Editing a nanobody against a bacterial tryptophan–tRNA ligase

The target is tryptophan–tRNA ligase from a Gracilibacteria bacterium, possibly a single domain of it.

Target sequence: MDDEKILLKKVKQIPTDTKTVEEPKDPDTCNVYNMCKLFLNEEENQSLRSRYQAGGLSYKEAKDYLYEKLLAFLKPIQEKYASIKDQEIVDLLKKNSEKVNAISEKKIAEVYKKVGFSL

Starting nanobody, numbered sequentially along the chain: EVQLVESGGGLVQAGGSLRLSCAASGRTSSIKEMGWFRQAPGKERTFVARINWDSDSTYYADSVKGRFTISRDNAKNTVYLQMNSLKPEDTAIYYCAALVRISPSIPDYYWGQGTQVTVSS

The predicted pose of the binder on its target:
Amino acid sequence: MDDEKILLKKVKQIPTDTKTVEEPKDPDTCNVYNMCKLFLNEEENQSLRSRYQAGGLSYKEAKDYLYEKLLAFLKPIQEKYASIKDQEIVDLLKKNSEKVNAISEKKIAEVYKKVGFSL
Amino acid sequence: EVQLVESGGGLVQAGGSLRLSCAASGRTSSIKEMGWFRQAPGKERTFVARINWDSDSTYYADSVKGRFTISRDNAKNTVYLQMNSLKPEDTAIYYCAALVRISPSIPDYYWGQGTQVTVSS
Repeated sequence: MDDEKILLKKVKQIPTDTKTVEEPKDPDTCNVYNMCKLFLNEEENQSLRSRYQAGGLSYKEAKDYLYEKLLAFLKPIQEKYASIKDQEIVDLLKKNSEKVNAISEKKIAEVYKKVGFSL
Repeated sequence: EVQLVESGGGLVQAGGSLRLSCAASGRTSSIKEMGWFRQAPGKERTFVARINWDSDSTYYADSVKGRFTISRDNAKNTVYLQMNSLKPEDTAIYYCAALVRISPSIPDYYWGQGTQVTVSS
């Protein structure tokens, strides 16, 4: 929805260096790679590093991959939130508030910090 | 869904030559590129060469330019690495890689089991 469009726009704005599609790229200094890494197992991580090293991976492709991973992570959270009516949200916040919210906010804040968002 | 089988590794003296082969099977119509990586003992796997499956454009790591040649045989879904003027530094396990789509957003590599190349001085 609108949140998905905003997220895509923010991912597209992540700064990268000016290396061309064909040039080898350094994953360790790339914010896009370091964000992807949060969602990858060791085998996936090694393969993405290999793609950076070999060249032929555009930063657009890398950003599209990050967006896919971010959507997959956020979608179950958004579905749970959307299914709760406004009054249930208010009641939940009063009763269970800081611990549950802090866990969710911590994970989201880590993601947003790496893309340059603030909550 | 793509299987890769390397062959042609072995022991060779410095200055010699070897030709590696990698046969792809399975859903080979989804292959976008094939290539070779190598891993020396105690080191991270590093890029050697790649070839685009449609255009036959090639790209090489600087350390092998002029000595190694990647080529393909469309009829057999096979890629080759001709390795000339081999040096002891070329000693490694050589892995075949096929770049295929494994997610909606990005192609990624399927890997072979690797073949040992040993260059004695």

All structures here are predictions, and every effect on binding is computed from them rather than measured.

The first round makes the edit D108T in the nanobody's CDR3, where Asp108 only grazes the target's Ser47. The modelled interface improves, and this design becomes the template, the running best on which edits are made. Thr108 lightly touches the target's Ser47 and Tyr65. The binder's Tyr109 gains a backbone hydrogen bond to Ser47, while its Phe47 loses one to the target's Gln53. Removing a negative charge near an acidic stretch of the target may help the loop settle.

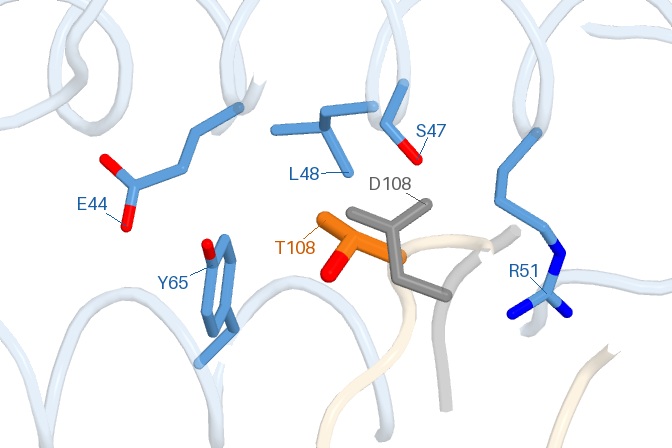
The D108T edit near the target's Ser47 and Tyr65, with the old side chain gray, the new one orange and target residues blue. In every panel, a dashed line is a polar contact in that particular model; some don't hold up in repeat predictions, and the text doesn't count them.

Next comes Y109N, also in CDR3. Tyr109 lies against the target's Ser50 and Arg51 and hydrogen-bonds through its backbone to Ser47. With asparagine, the modelled interface deteriorates. Asn109 touches Arg51 and bonds to the backbone of Ser47, but leaves Ser50. The loop's contacts also shift, with Val100 taking over from Pro107 as a backbone partner of the target's Arg51. A small amide probably cannot cover the helix surface as the ring does.

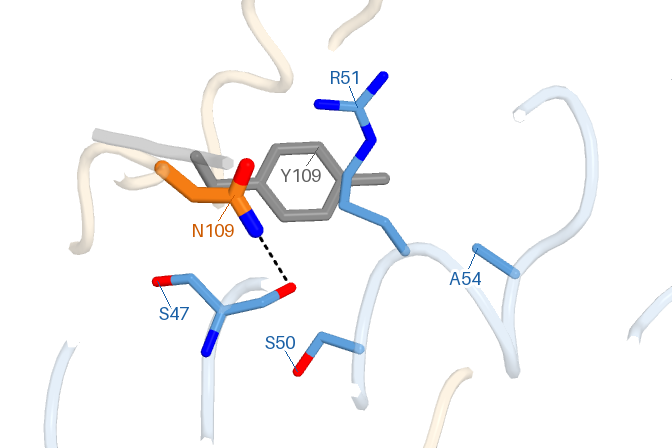
Y109N, shown with the target's Ser47, Ser50 and Arg51.

The third round turns to CDR2 with R50I. The binder's Arg50 forms a salt bridge with the target's Glu22, and both rests against Ala54 and hydrogen-bonds to its backbone. The modelled interface deteriorates sharply, and no reliable binding arrangement is predicted. Isoleucine has neither the charge nor the hydrogen-bond donors of arginine, so the edit probably removes an anchor.

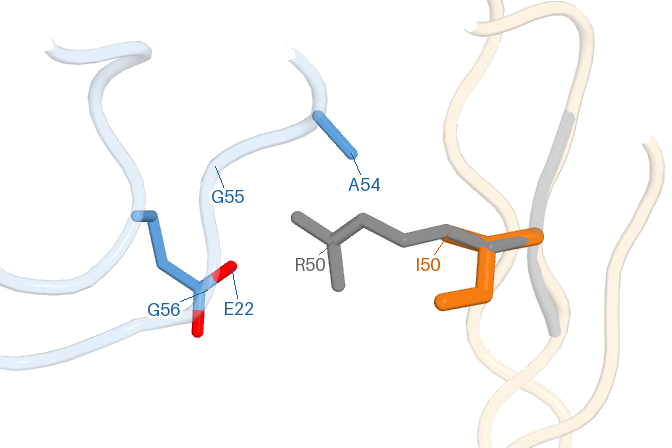
R50I laid onto the template's pose, with the target's Glu22 and Ala54.

Y59L alters another CDR2 residue, a tyrosine that leans on the target's Glu22. Here the modelled interface deteriorates. Leu59 only skims the target's Pro24 and Ala54. The binder's Phe47 regains its backbone bond to Gln53, but its Arg45 loses a hydrogen bond to the target's Gln46. Leucine seems to lack the reach and flat face needed to lie against Glu22.

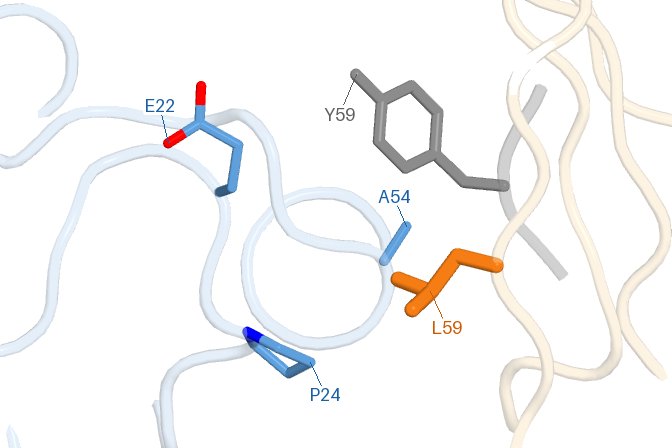
Y59L beside the target's Glu22, Pro24 and Ala54.

In the fifth round, Y109G removes the side chain that covers the target's Ser50 and Arg51. A large deterioration of the modelled interface follows, leaving the nanobody without a dependable placement. Glycine could in principle still make the backbone bond to Ser47, so the likely causes are the missing ring and a more flexible loop.

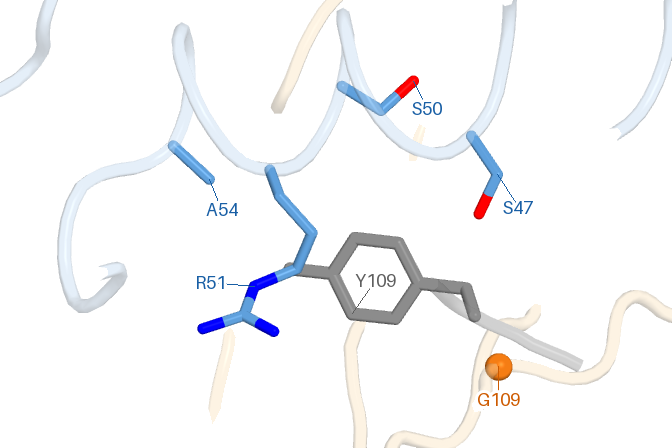
Y109G on the template's pose, with the target's Ser47, Ser50 and Arg51.

Y109K exchanges the same ring, seated against the target's Ser50 and Arg51, for a long, positively charged chain. The modelled interface deteriorates severely, and the prediction settles on no convincing complex. Lysine offers no broad face, and its charge may be unwelcome beside Arg51.

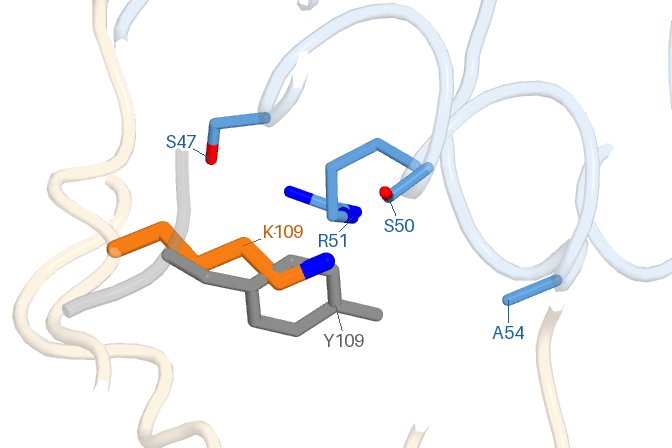
The target's Ser47, Ser50 and Arg51, with Y109K laid onto the template's pose.

The seventh round makes P104A in CDR3, where the template's Pro104 just brushes the target's Glu68. The modelled interface is essentially unchanged, and the template keeps its proline. Ala104 has no persistent contact with the target, which suggests that this position is peripheral and that the proline's rigidity matters little.

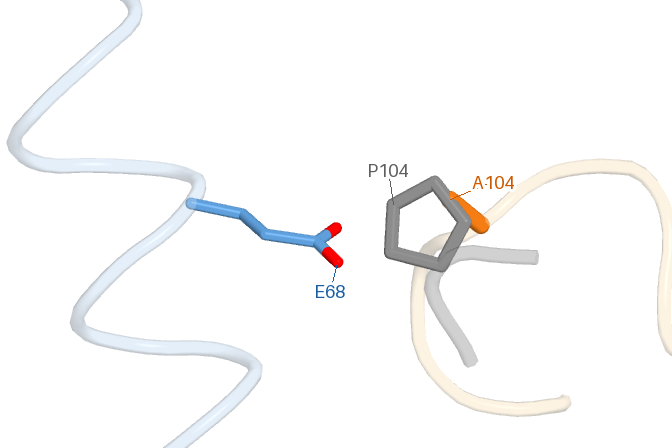
P104A and the target's Glu68.

T108Q replaces the threonine that lightly touches the target's Ser47 and Tyr65. The modelled interface improves, and glutamine is carried forward. Gln108 forms a hydrogen bond with Tyr65, although the binder's Arg45 loses its bond to the target's Gln46. The longer side chain plausibly reaches a partner that threonine can only approach, while staying uncharged.

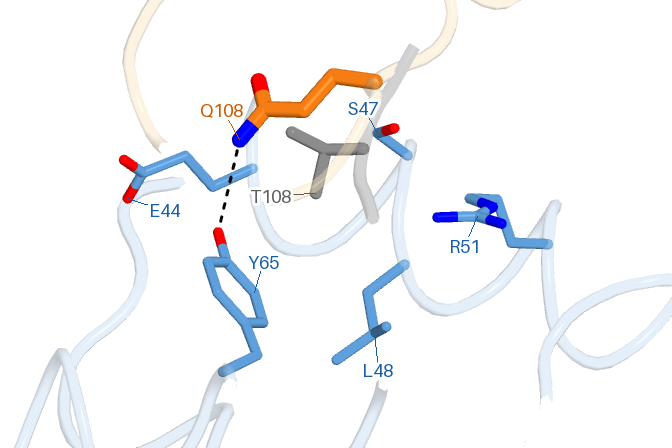
T108Q among target residues that include Ser47, Arg51 and Tyr65.

In the ninth round, Y109R puts arginine in place of the tyrosine lying along the target's Ser50 and Arg51. The result is a steep deterioration of the modelled interface, with no trustworthy docking. Arginine is large and has a planar tip, so size alone appears insufficient. Like lysine, it would also bring a positive charge close to Arg51.

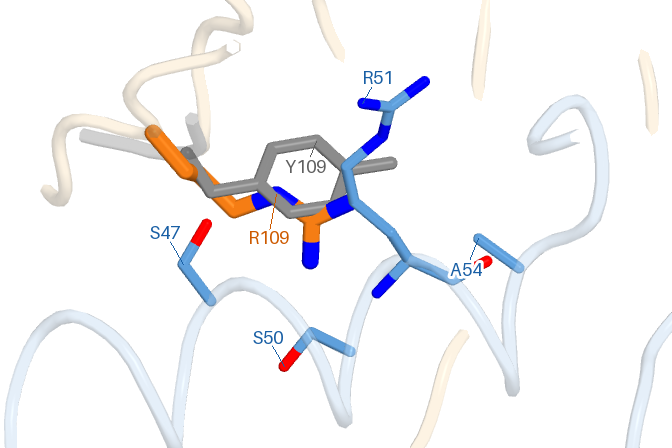
Y109R placed on the template's pose, near the target's Ser47, Ser50 and Arg51.

P107Y changes a CDR3 proline whose backbone hydrogen-bonds to the target's Arg51. With this edit the modelled interface improves, and the variant becomes the template. Tyr107 keeps that bond and adds a backbone bond to the target's Glu61. Around it, the binder's Ser103 replaces Ser105 as the partner of the target's Glu68, and Ile106 moves from Glu61 to Asp64. The binder's Arg45 comes to rest on Gln46, while Gln108 loses its bond to Tyr65. Proline has no backbone NH to donate, so the gain may come from freeing that group and reshaping the loop more than from the aromatic ring.

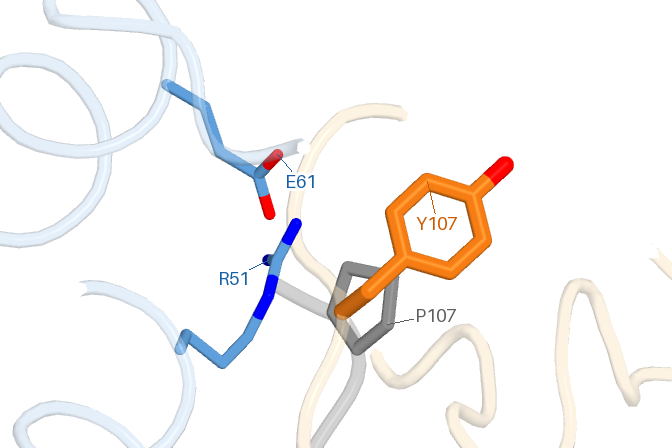
P107Y with the target's Arg51 and Glu61.

The eleventh round makes Y109D. In the current template, Tyr109 lies against the target's Ser47 as well as Ser50 and Arg51, and retains its backbone bond to Ser47. The modelled interface deteriorates greatly, and the nanobody's position becomes uncertain. A negative charge might seem to suit Arg51, but since both signs of charge fare badly, this site probably favors a neutral surface over an ionic partner.

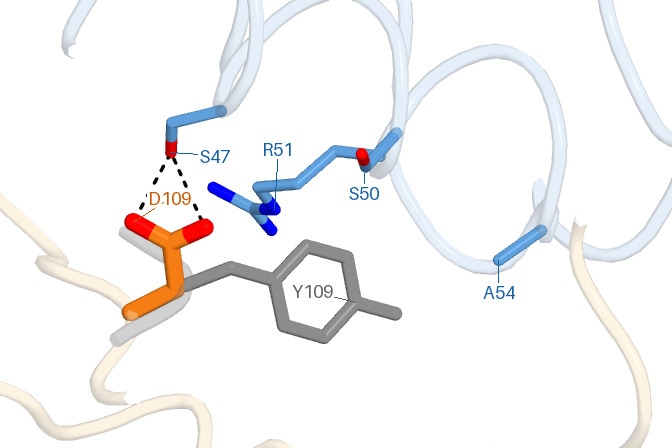
Y109D beside the target's Ser47, Ser50 and Arg51.

With Y109S, a small side chain bearing a hydroxyl replaces the tyrosine that spans the target's Ser47, Ser50 and Arg51. The modelled interface deteriorates heavily, and no credible bound arrangement emerges. Serine is neutral but presumably too short to cover this surface, and its hydroxyl cannot reach as far as tyrosine's.

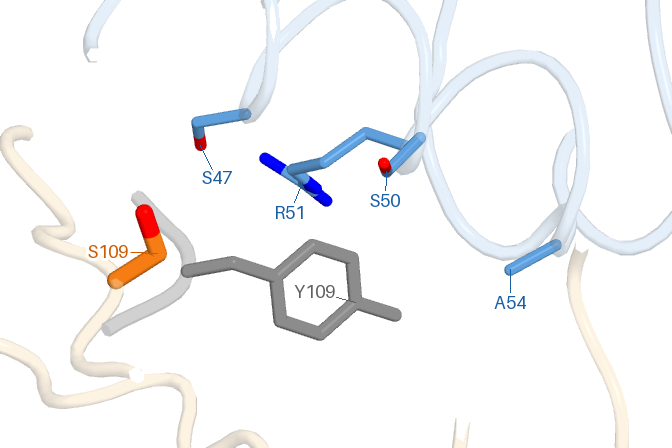
Y109S overlaid on the template's pose, with the target's Ser47, Ser50 and Arg51.

The thirteenth round makes L99P near the beginning of CDR3, where Leu99 presses against the target's Arg51. The modelled interface deteriorates. Pro99 has only a glancing contact with Arg51. Further along the loop, Ser105 regains its bond to the target's Glu68, Ile106 slips from Asp64 back to Glu61, and Tyr109 no longer lies against Ser47. Proline probably both shortens the nonpolar contact with the arginine and constrains the base of the loop.

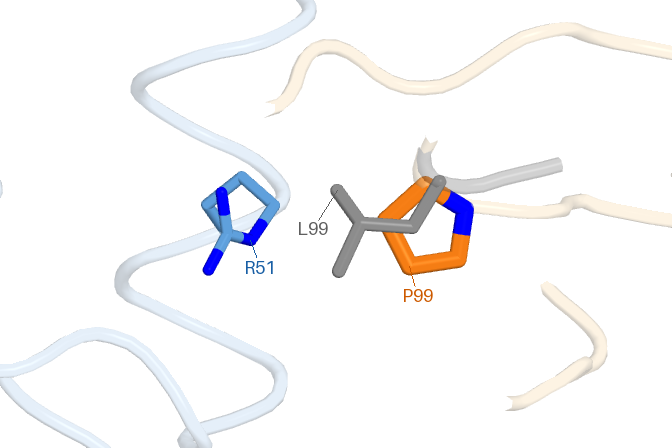
L99P next to the target's Arg51.

I106V trims a methyl group from a CDR3 isoleucine that sits against the target's Asp64 and Tyr65. The modelled interface holds about level, and isoleucine stays in the template. Val106 keeps the same partners, and the neighboring Ser105 adds a contact with the target's Asp64. Either branched, nonpolar side chain seems sufficient.

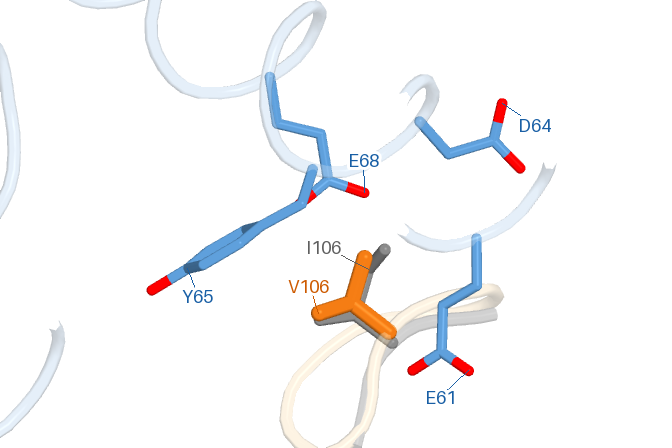
I106V with the target's Glu61, Asp64, Tyr65 and Glu68.

Y109L substitutes an aliphatic side chain for the ring that covers the target's Ser47, Ser50 and Arg51. The modelled interface deteriorates. Leu109 still meets Ser47 and Arg51, but loses Ser50 and the backbone bond to Ser47. The binder's Trp111 gains a hydrogen bond to Ser47, while its Ser103 loses the one to the target's Glu68. Leucine and asparagine, both neutral and of medium size, seem able to fill part of tyrosine's place, though neither reaches Ser50.

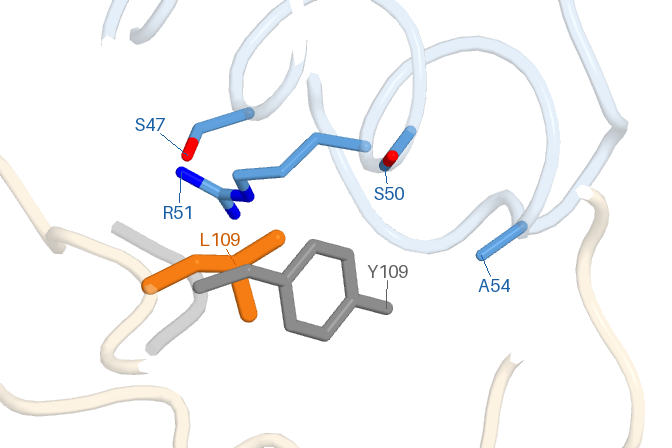
Y109L against the target's Ser47, Ser50 and Arg51.

In the sixteenth round, Y109A reduces the side chain lying across the target's Ser47, Ser50 and Arg51 to a methyl group. The deterioration of the modelled interface is large, and the complex can no longer be predicted with assurance. Alanine is less flexible than glycine yet fares similarly, which points to lost side-chain contact as the main cause.

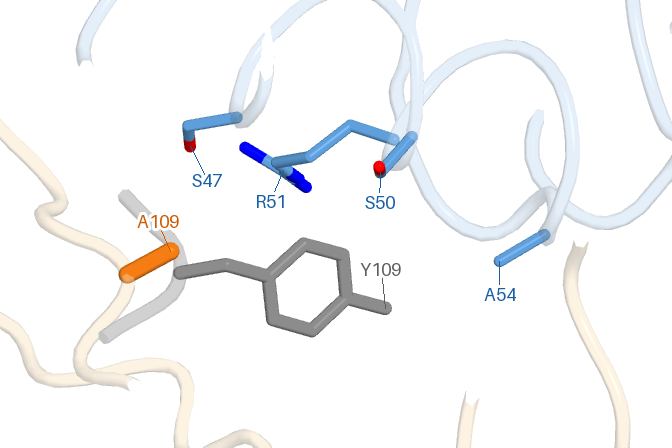
Y109A set on the template's pose, with the target's Ser47, Ser50 and Arg51.

The best design overall is the template from the tenth round, which carries P107Y and, by way of threonine, D108Q. Its modelled interface is greatly improved over the start and is predicted with confidence.

Final sequence: EVQLVESGGGLVQAGGSLRLSCAASGRTSSIKEMGWFRQAPGKERTFVARINWDSDSTYYADSVKGRFTISRDNAKNTVYLQMNSLKPEDTAIYYCAALVRISPSIYQYYWGQGTQVTVSS

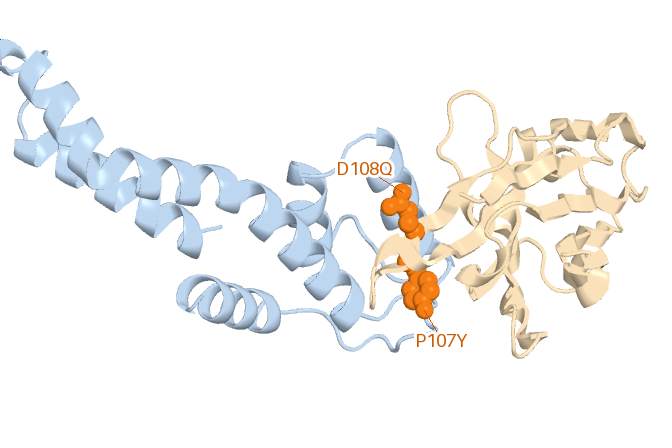
The whole final complex, with the target pale blue, the binder pale orange and side chains that differ from the start as orange spheres.

The predictions favor a binder that covers the target's helix from Gln46 to Ala54 and reaches toward Glu22 on one side and Glu61 to Glu68 on the other. At binder position 109 they favor tyrosine, a broad, neutral side chain spanning the target's Ser47, Ser50 and Arg51, although no other aromatic residue is tested. In CDR2 they favor Arg50, which links the target's Glu22 and Ala54, with Tyr59 also lying against Glu22. The binder's Leu99 supplies a nonpolar contact with Arg51. Its framework residues Phe37, Arg45, Phe47 and Trp111 line the same helix, and its Glu44 forms a salt bridge with the target's Arg49, but no edit probes their contribution.

The predicted gains lie at binder positions 107 and 108. At 107 the models favor tyrosine, whose backbone bonds to both Arg51 and Glu61 on the target. At 108 they favor the neutral, polar glutamine, which ends up against the target's Ser47, so its earlier bond to Tyr65 appears dispensable. Position 106 accepts isoleucine or valine, and position 104 proline or alanine. The costliest choices in the predictions are very small or charged side chains at binder position 109 and isoleucine at 50. Leucine or asparagine at 109, leucine at 59 and proline at 99 cost less, but are also disfavored.